A glutamate on one of the target's helices stands out at this site: in the starting model, a histidine and a tryptophan of the binder both hydrogen-bond to it. The target is a DUF465 domain-containing protein from Enterococcus, possibly a single domain of it, and the binder is a nanobody, numbered sequentially along its chain. All structures and effects described here are model predictions, plausible but untested.

Target sequence: MNKEIEQRIAELREKYKELPPEKKAEWEHHIKKRNFLNYKKIELIKSELLRLEARRAQLELCDREKELGLIEKKITCKKEKLLRYLGKQLNQ

Starting nanobody: QVQLQESGGGLVQPGGSLRLSCAASGDTSSINSHGWYRQSPGKQRELVATILLGDLLDHVYSVKGRFTISRENAKNAWYLQMNSLKPEDTGVYYCHATLKSRRHSWGQGTQVTVSS

Predicted complex (target, then binder):
């Protein structure tokens, strides 16, 4: 994984890691209400990431090294997109 | 090199709860992501839960709303809280980590059996 994306993931985790559950629910409600189209894009990216993570696990068990490289690039790209949309949603 | 050890499996009645633990040892600073998978006899291993970014986790369709993944960085551990268990949740549960330099690690698995 690219060092820049790992650092950005760590920064986002730090921002959210200590919120109580009710505050997280408030944030999600606020985010959805404020920019519905951006929220829908975030949900689509999350769904795609889950599918790619599941596929990666299957490839790991089958030792398909070439395909692992390709899917990990896709996962990295999607994580970068997720970070961009989350940054937009939170900083508006 | 990262070693993963699951614990907390066992026999539970339908409707019950279990908490699985995954302890990581070795080069734990190399861990990039955390997840839980399960495998029933005759089926492929399936994703149960993973940590995406912060608390923006999403559960896999079959266990959505009943299972929660959490992490405890101070102990190099993460957990799977399983509530409202059903017989179809029976299987071997594996913790999984991705590592830097495109490596990965799987635990050996812990058996969960949901039966009357």
């Amino acid at each position: 994984m690219n060092k820049e994306i790992e650092q950005r993931i760590a920064e986002l985790r730090e921002k959210y890691k200590e919120l109580p559950p009710e505050k997280k629910a408030e944030w999600e409600h606020h985010i959805k209400k404020r920019n519905f189209l951006n929220y829908k894009k975030i949900e689509l990216i999350k769904s795609e990431l889950l599918r790619l993570e599941a596929r990666r696990a299957q490839l790991e068990l089958c030792d398909r090294e070439k395909e692992l490289g390709l899917i990990e690039k896709k996962i990295t790209c999607k994580k970068e997109k997720l970070l961009r949309y989350l940054g937009k949603q939170l900083n508006q | 090199q990262v070693q993963l050890q699951e614990s907390g499996g066992g026999l539970v009645q339908p409707g019950g709860s279990l908490r699985l633990s995954c302890a990581a040892s070795g080069d734990t600073s190399s861990i990039n992501s955390h997840g839980w998978y399960r495998q029933s006899p005759g089926k492929q291993r399936e994703l149960v839960a993973t940590i995406l970014l912060g608390d923006l986790l999403d559960h896999v369709y079959s266990v959505k709303g009943r299972f929660t993944i959490s992490r405890e960085n101070a102990k190099n551990a993460w957990y799977l809280q399983m509530n409202s268990l059903k017989p179809e949740d029976t299987g071997v549960y594996y913790c999984h980590a991705t590592l830097k330099s495109r490596r990965h690690s799987w635990g050996q698995g812990t058996q969960v059996t949901v039966s009357s």

That glutamate is target Glu60, and its binder partners are His96 in CDR3 and Trp106 in the framework. Nearby, framework Tyr37, Arg45 and Trp106 cover target Ala57 and Leu61, while CDR2 reaches toward target Lys46, Leu50 and Leu82. Each variant is made from and compared with the working design, the best so far, which is initially the starting nanobody.

With L52K/D58E/R102P introduced, the predicted affinity for the target falls sharply. In CDR2, Leu52 packs against target Lys46 and Leu50, and Asp58 lies near the like charge of target Glu43. In CDR3, Arg102 rests on target Gly69 and Glu72. The edits put a positive charge where leucine met a lysine, lengthen the acid and stiffen CDR3. Any could be costly, but the model finds no reliable pose to examine.

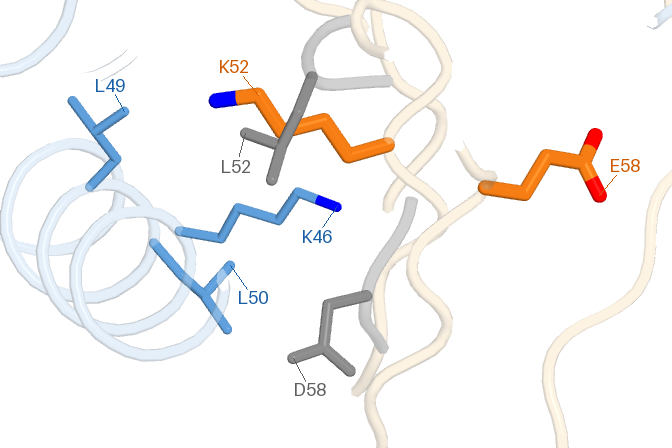
L52K and D58E with target Lys46, Leu49 and Leu50, showing old side chains in gray, new ones in orange and target residues in blue. Here and below, any dashes link polar atoms that lie close in one sampled model; the discussion ignores those that don't recur across predictions.

The L56I/D58N variant is predicted to be strongly affinity-reducing. Leu56, in CDR2, only grazes target Leu86, and asparagine at 58 removes a charge near target Glu43. Both edits look mild, yet the complex cannot be placed with confidence, and the old contacts do not explain why.

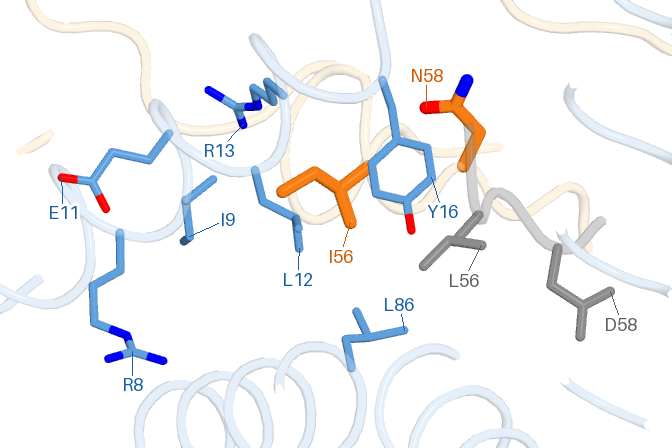
L56I and D58N, shown with target Ile9, Leu12, Arg13 and Leu86.

Binding with L56W/K100Y/H104R is predicted to worsen greatly. A bulky indole replaces the lightly engaged Leu56, and CDR3 exchanges both Lys100, which has no stable partner, and His104, which lies against target Glu60. Arginine might seem a natural match for that acid, but no dependable pose emerges to show a pairing.

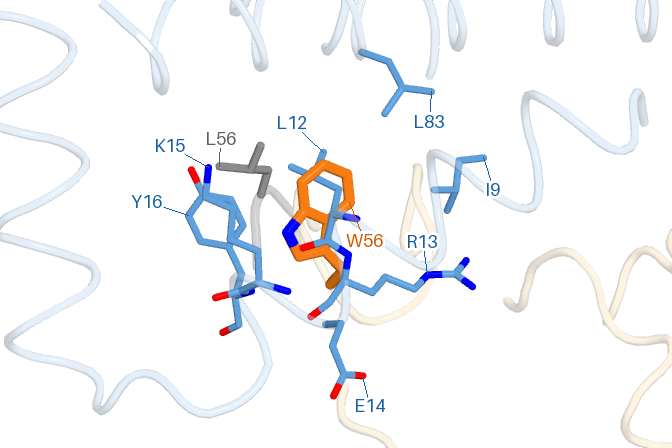
L56W, shown with target Ile9, Leu12, Tyr16 and Leu83.

The computed effect of S33Y/L53M/D55E on binding, judged against the working design, is a reduction. In CDR1, Ser33 only skims target Arg56, whereas tyrosine packs on target Leu50 and Glu53. In CDR2, Met53 gives up leucine's contacts with target Ile9 and Leu82, and the previously unengaged position 55 reaches target Leu86. The binder shifts and gains CDR2 backbone hydrogen bonds, but His96 leaves target Glu60 and Tyr37 loses its bond to the target's Glu53 backbone. Those central losses probably outweigh the gains.

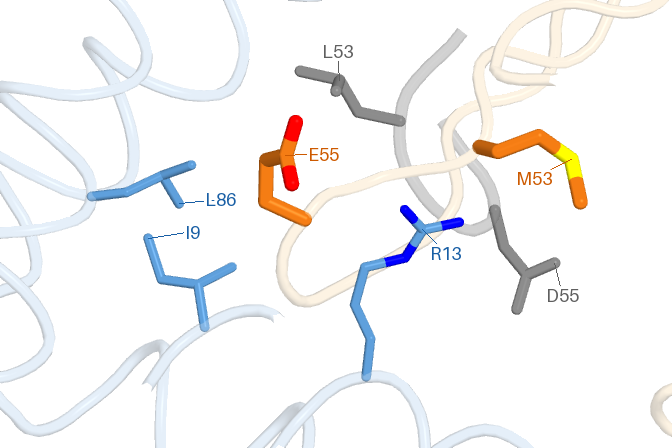
D55E and L53M, shown with target Ile9, Arg13 and Leu86.

With N32H/D55A introduced, modelled affinity drops steeply. Asn32, in CDR1, just brushes target Glu6, and Asp55 has no consistent partner. No credible pose results, and such sparse contacts cannot account for the loss.

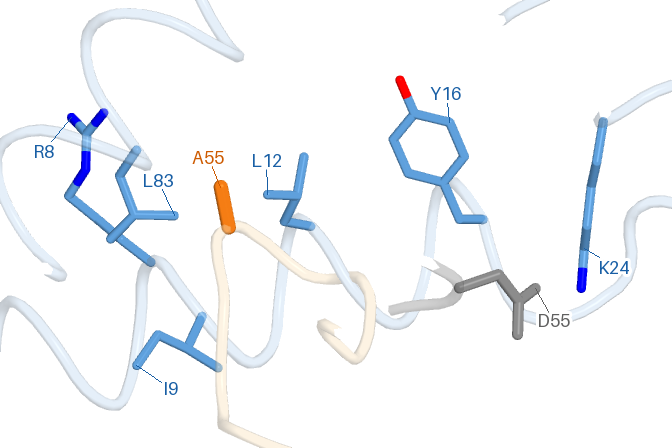
D55A, shown with target Ile9, Leu12 and Tyr16.

For the complex, N32L/L52M/D58I is predicted to be a heavily affinity-reducing change. It makes two polar positions hydrophobic, removing the charge near target Glu43, and puts flexible methionine in place of the leucine on target Lys46 and Leu50. The binder's placement becomes uncertain, so extra hydrophobicity alone does not appear to secure it.

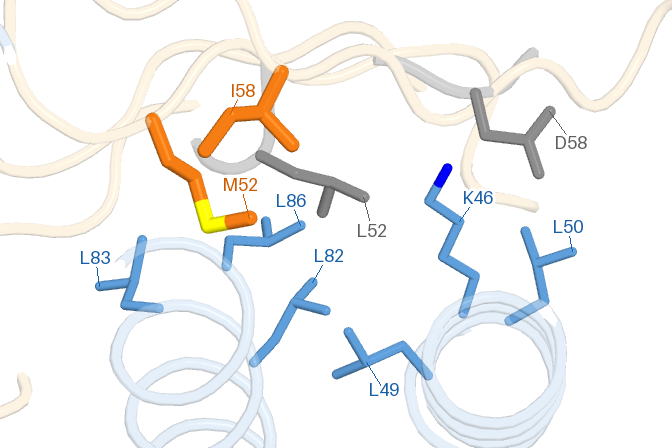
L52M and D58I, shown with target Lys46, Leu49 and Leu50.

Predicted binding with G54N/L56N worsens markedly. These CDR2 positions make only glancing contact, with target Arg13 and Leu86 respectively. Asparagine has less backbone freedom than glycine and is a poor partner for a leucine, though without a trustworthy pose neither explanation can be checked.

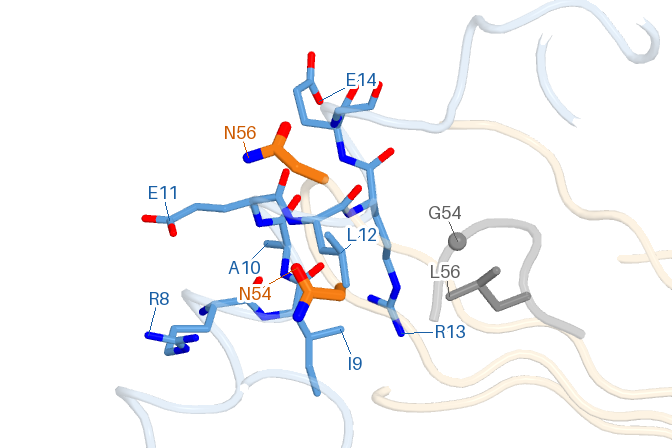
L56N and G54N, shown with target Ile9, Leu12 and Arg13.

The modelled effect of L56K/T98I/R102Y on binding is a large reduction. Lysine brings a charge to the position beside target Leu86. In CDR3, isoleucine enlarges the side chain on target Arg56, and tyrosine removes a positive charge next to target Glu72. The model settles on no pose, leaving the cause unresolved.

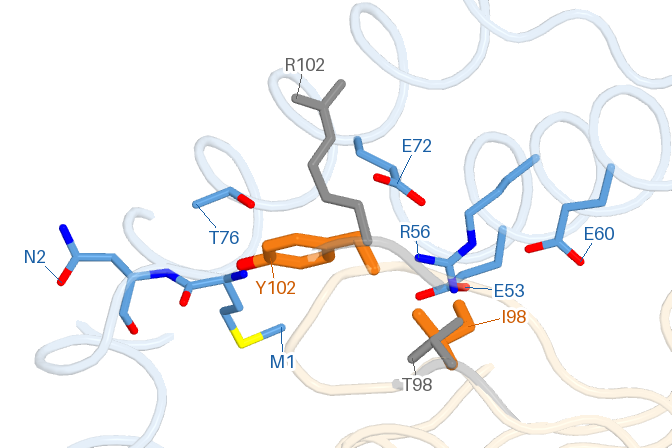
R102Y and T98I, shown with target Arg56, Glu60 and Glu72.

With L53M/D58K introduced, expected affinity falls a long way. Methionine replaces the leucine on target Ile9 and Leu82, and lysine reverses the charge near target Glu43. That could in principle turn repulsion into attraction, but no reliable complex forms to support the idea.

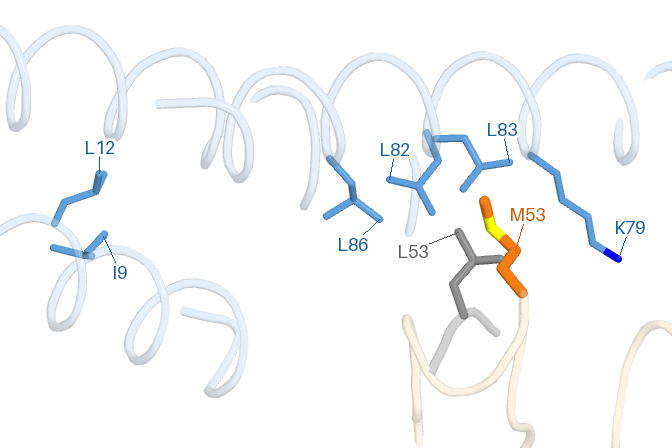
L53M, shown with target Ile9, Leu82 and Leu86.

The L53P/D55N variant is computed to be severely affinity-reducing. Proline removes the leucine that reaches target Ile9 and Leu82, while asparagine neutralizes the unpaired Asp55. A constrained CDR2 backbone is a plausible cause, although the pose is too uncertain to tell.

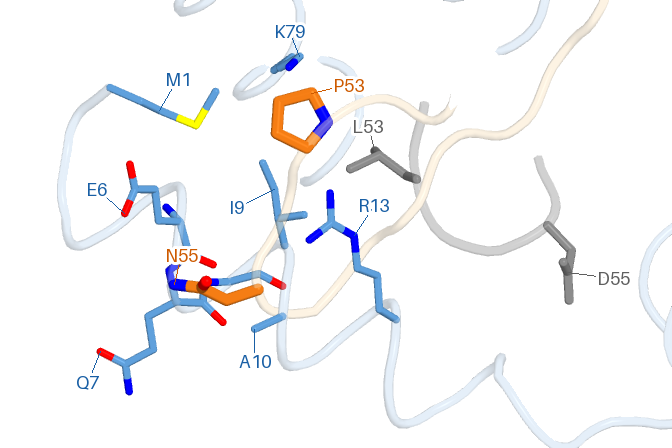
L53P and D55N, shown with target Ile9, Arg13 and Lys79.

Binding with L57T/H59Q/T98V/H104Y is predicted to improve. In CDR3, Tyr104 keeps histidine's packing on target Glu60 and extends to target Leu68, while Val98 lies on target Arg56 as threonine did. In CDR2, the formerly unengaged positions 57 and 59 now brush target Lys46 and Leu50, and Leu52 moves from target Leu50 to Leu49. The longer aromatic side chain may help by covering more nonpolar surface, but its share cannot be isolated. All four edits enter the working design.

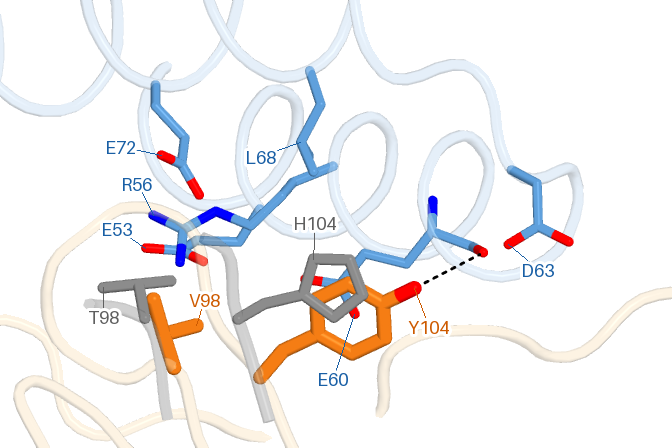
H104Y and T98V, shown with target Arg56, Glu60 and Leu68.

The predicted effect of S33D/D58N on binding, against this new working design, is an improvement. Ser33 makes only faint contacts, whereas aspartate forms a salt bridge with target Lys79, despite the like charge of target Glu53 nearby. Asn58 keeps aspartate's packing on target Lys46 and Leu50 and adds a hydrogen bond to the Lys46 backbone, as an amide donor can. Binder Leu56 gains target Leu82, while Leu52 loosens its hold. D58N was also part of an earlier steep decline, so its value seems to depend on context. Both edits are carried forward.

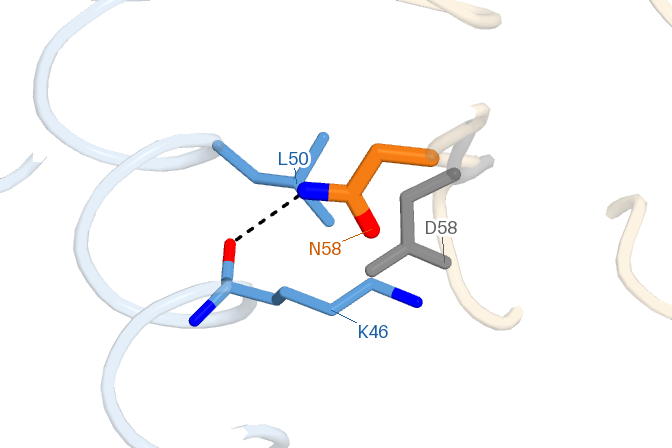
D58N, shown with target Lys46 and Leu50.

With N58R/R102H introduced, the predicted affinity falls. Arg58 finds no lasting partner, forfeiting asparagine's backbone hydrogen bond and its packing on target Lys46 and Leu50. His102 still rests on target Glu72, as arginine did. The pose shifts, bringing Leu52 onto target Leu49 and Glu53. Position 58 is the likelier source of the loss, and the working design stays unchanged.

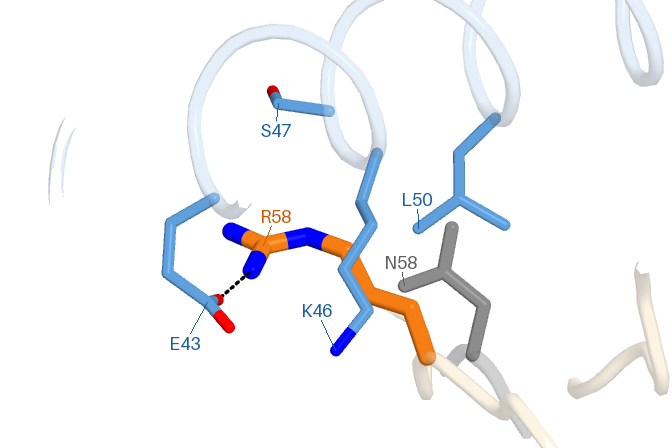
N58R, shown with target Glu43, Lys46 and Leu50.

The N32D/H96R variant is modelled as a strongly affinity-reducing change. Asn32 has no stable contact by now, but His96 both packs on and hydrogen-bonds to target Glu60. No convincing pose survives the pair of edits. Arginine offers the complementary charge, yet may be too long for the space histidine fills.

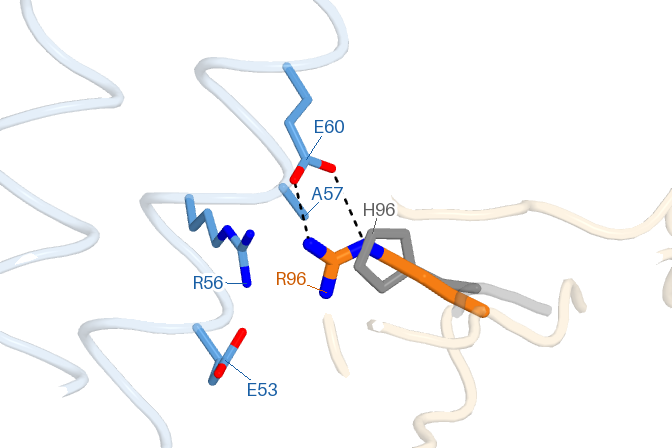
H96R, shown with target Arg56, Ala57 and Glu60.

Computed binding with D33Y/N58R worsens substantially. Tyr33 packs on target Glu53 but surrenders the salt bridge with target Lys79. This time Arg58 keeps the packing on target Lys46 and Leu50, pairs with target Glu43 and hydrogen-bonds to target Ser47, though the bond to the Lys46 backbone is gone. Leu56 also leaves target Leu82. The new contacts look attractive but apparently cannot replace those of the short polar residues.

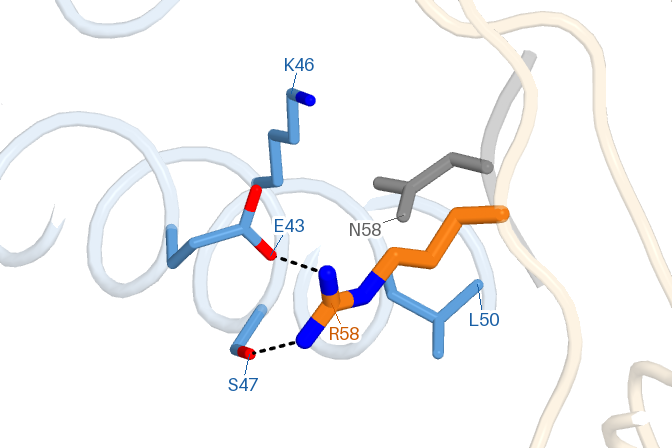
N58R, shown with target Glu43, Lys46, Ser47 and Leu50.

The expected effect of L53M/G54A on binding is neutral. Leu53 packs on target Ile9, Lys79, Leu82 and Leu83, and methionine keeps the two leucines while exchanging the others for Leu86. Ala54 loses glycine's faint touch on target Arg13, and Asp33 gains a salt bridge with target Arg56. One hydrophobic fit seems to stand in for another, and neither edit is kept.

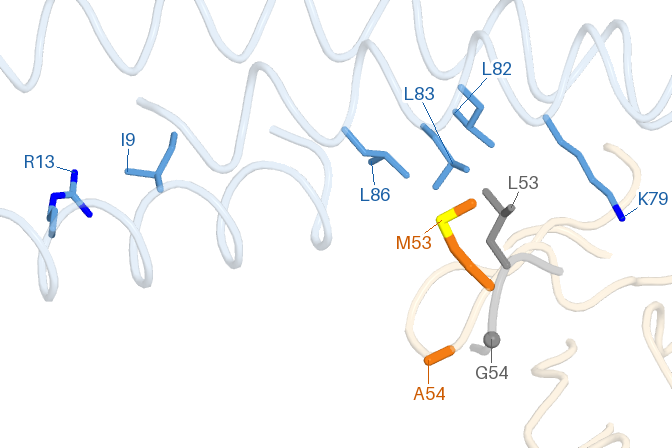
L53M and G54A, shown with target Ile9, Leu82, Leu83 and Leu86.

With T50S/L53H introduced, the predicted affinity holds about steady. In CDR2, Ser50 preserves threonine's hydrogen bond to target Glu53 without its packing. His53 gives up leucine's hydrophobic contacts and merely skims target Lys79. Elsewhere, Asp33 pairs with target Arg56, and Leu47 and Leu52 pick up packing. Either those gains compensate or the packing at 53 is dispensable here. The working design keeps threonine and leucine.

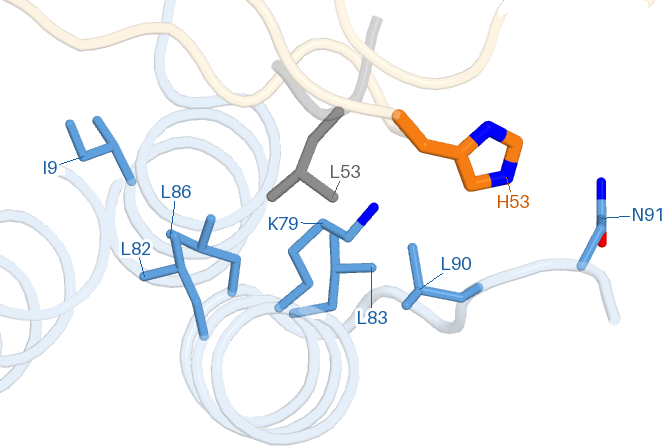
L53H, shown with target Lys79, Leu82 and Leu83.

For the complex, N32G/R102S/Y104L is predicted to be a sharply affinity-reducing change. Position 32 stays out of contact, Ser102 only grazes the target Glu72 on which arginine packed, and Leu104 still lies on target Glu60. However, His96 loses both its hydrogen bond and its packing with that glutamate, despite a new salt bridge from framework Lys64 to target Glu43. The larger residues at 102 or 104 may help hold CDR3 in place.

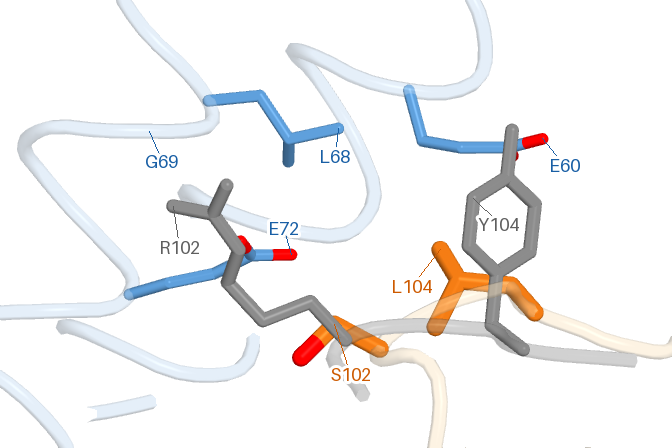
Y104L and R102S, shown with target Glu60, Leu68 and Glu72.

Modelled binding with L52I/L56I/Q59H improves. Leu52 has only light contacts at this stage, whereas isoleucine packs on target Lys79. Ile56 retains target Leu82 and adds Leu86. Position 59 returns to its original histidine, still just brushing target Leu50, and Lys64 pairs with target Glu43. Branching close to the backbone may seat CDR2 better on this helix, although the edits are not separated and L56I fared poorly alongside D58N in the starting design. All three are kept.

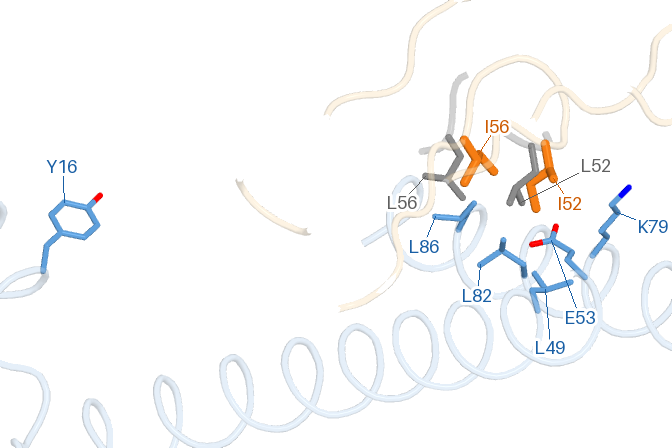
L52I and L56I, shown with target Lys79, Leu82 and Leu86.

This last variant is the best design overall. It differs from the start by S33D/L52I/L56I/L57T/D58N/T98V/H104Y and is predicted to bind far better, with a confidently modelled interface.

Final nanobody: QVQLQESGGGLVQPGGSLRLSCAASGDTSSINDHGWYRQSPGKQRELVATIILGDITNHVYSVKGRFTISRENAKNAWYLQMNSLKPEDTGVYYCHAVLKSRRYSWGQGTQVTVSS

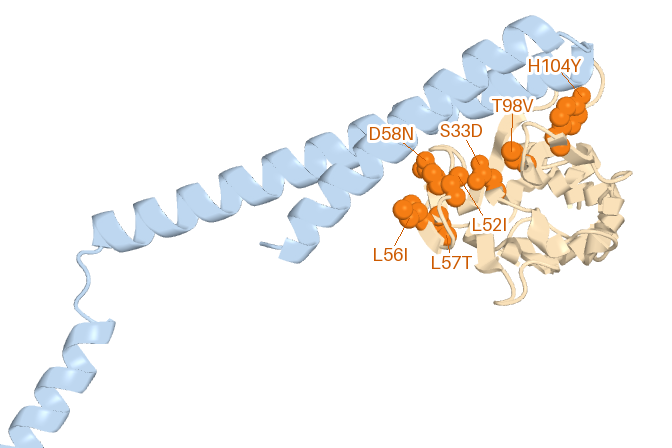
The final complex, with the target in pale blue, the binder in pale orange and side chains that differ from the start as orange spheres.

The predictions favor a binder that holds target Glu60 with His96 and Trp106, with tyrosine packed alongside at 104. Every variant seen to lose or replace the His96 contact is predicted to bind less well. The framework, never edited here, supplies much of the remaining interface: Tyr37 bonds to the target's Glu53 backbone, and Tyr37, Arg45, Leu47, Val60 and Trp106 cover target Leu50, Ala54, Ala57 and Leu61.

Around that core, the models favor short polar side chains with specific partners: aspartate at 33 for target Lys79, a hydroxyl at 50 for target Glu53, and asparagine at 58 for the target's Lys46 backbone. Branched hydrophobic residues at 52 and 56 suit the stretch from target Lys79 to Leu86, while position 53 is more forgiving in the improved background.

The predictions argue against tyrosine at 33, long charged residues at 58, arginine at 96, and shrinking 102 and 104 together. An opposite charge nearby is not enough to justify an edit. Because every edit was tried in company, these preferences are best applied as combinations.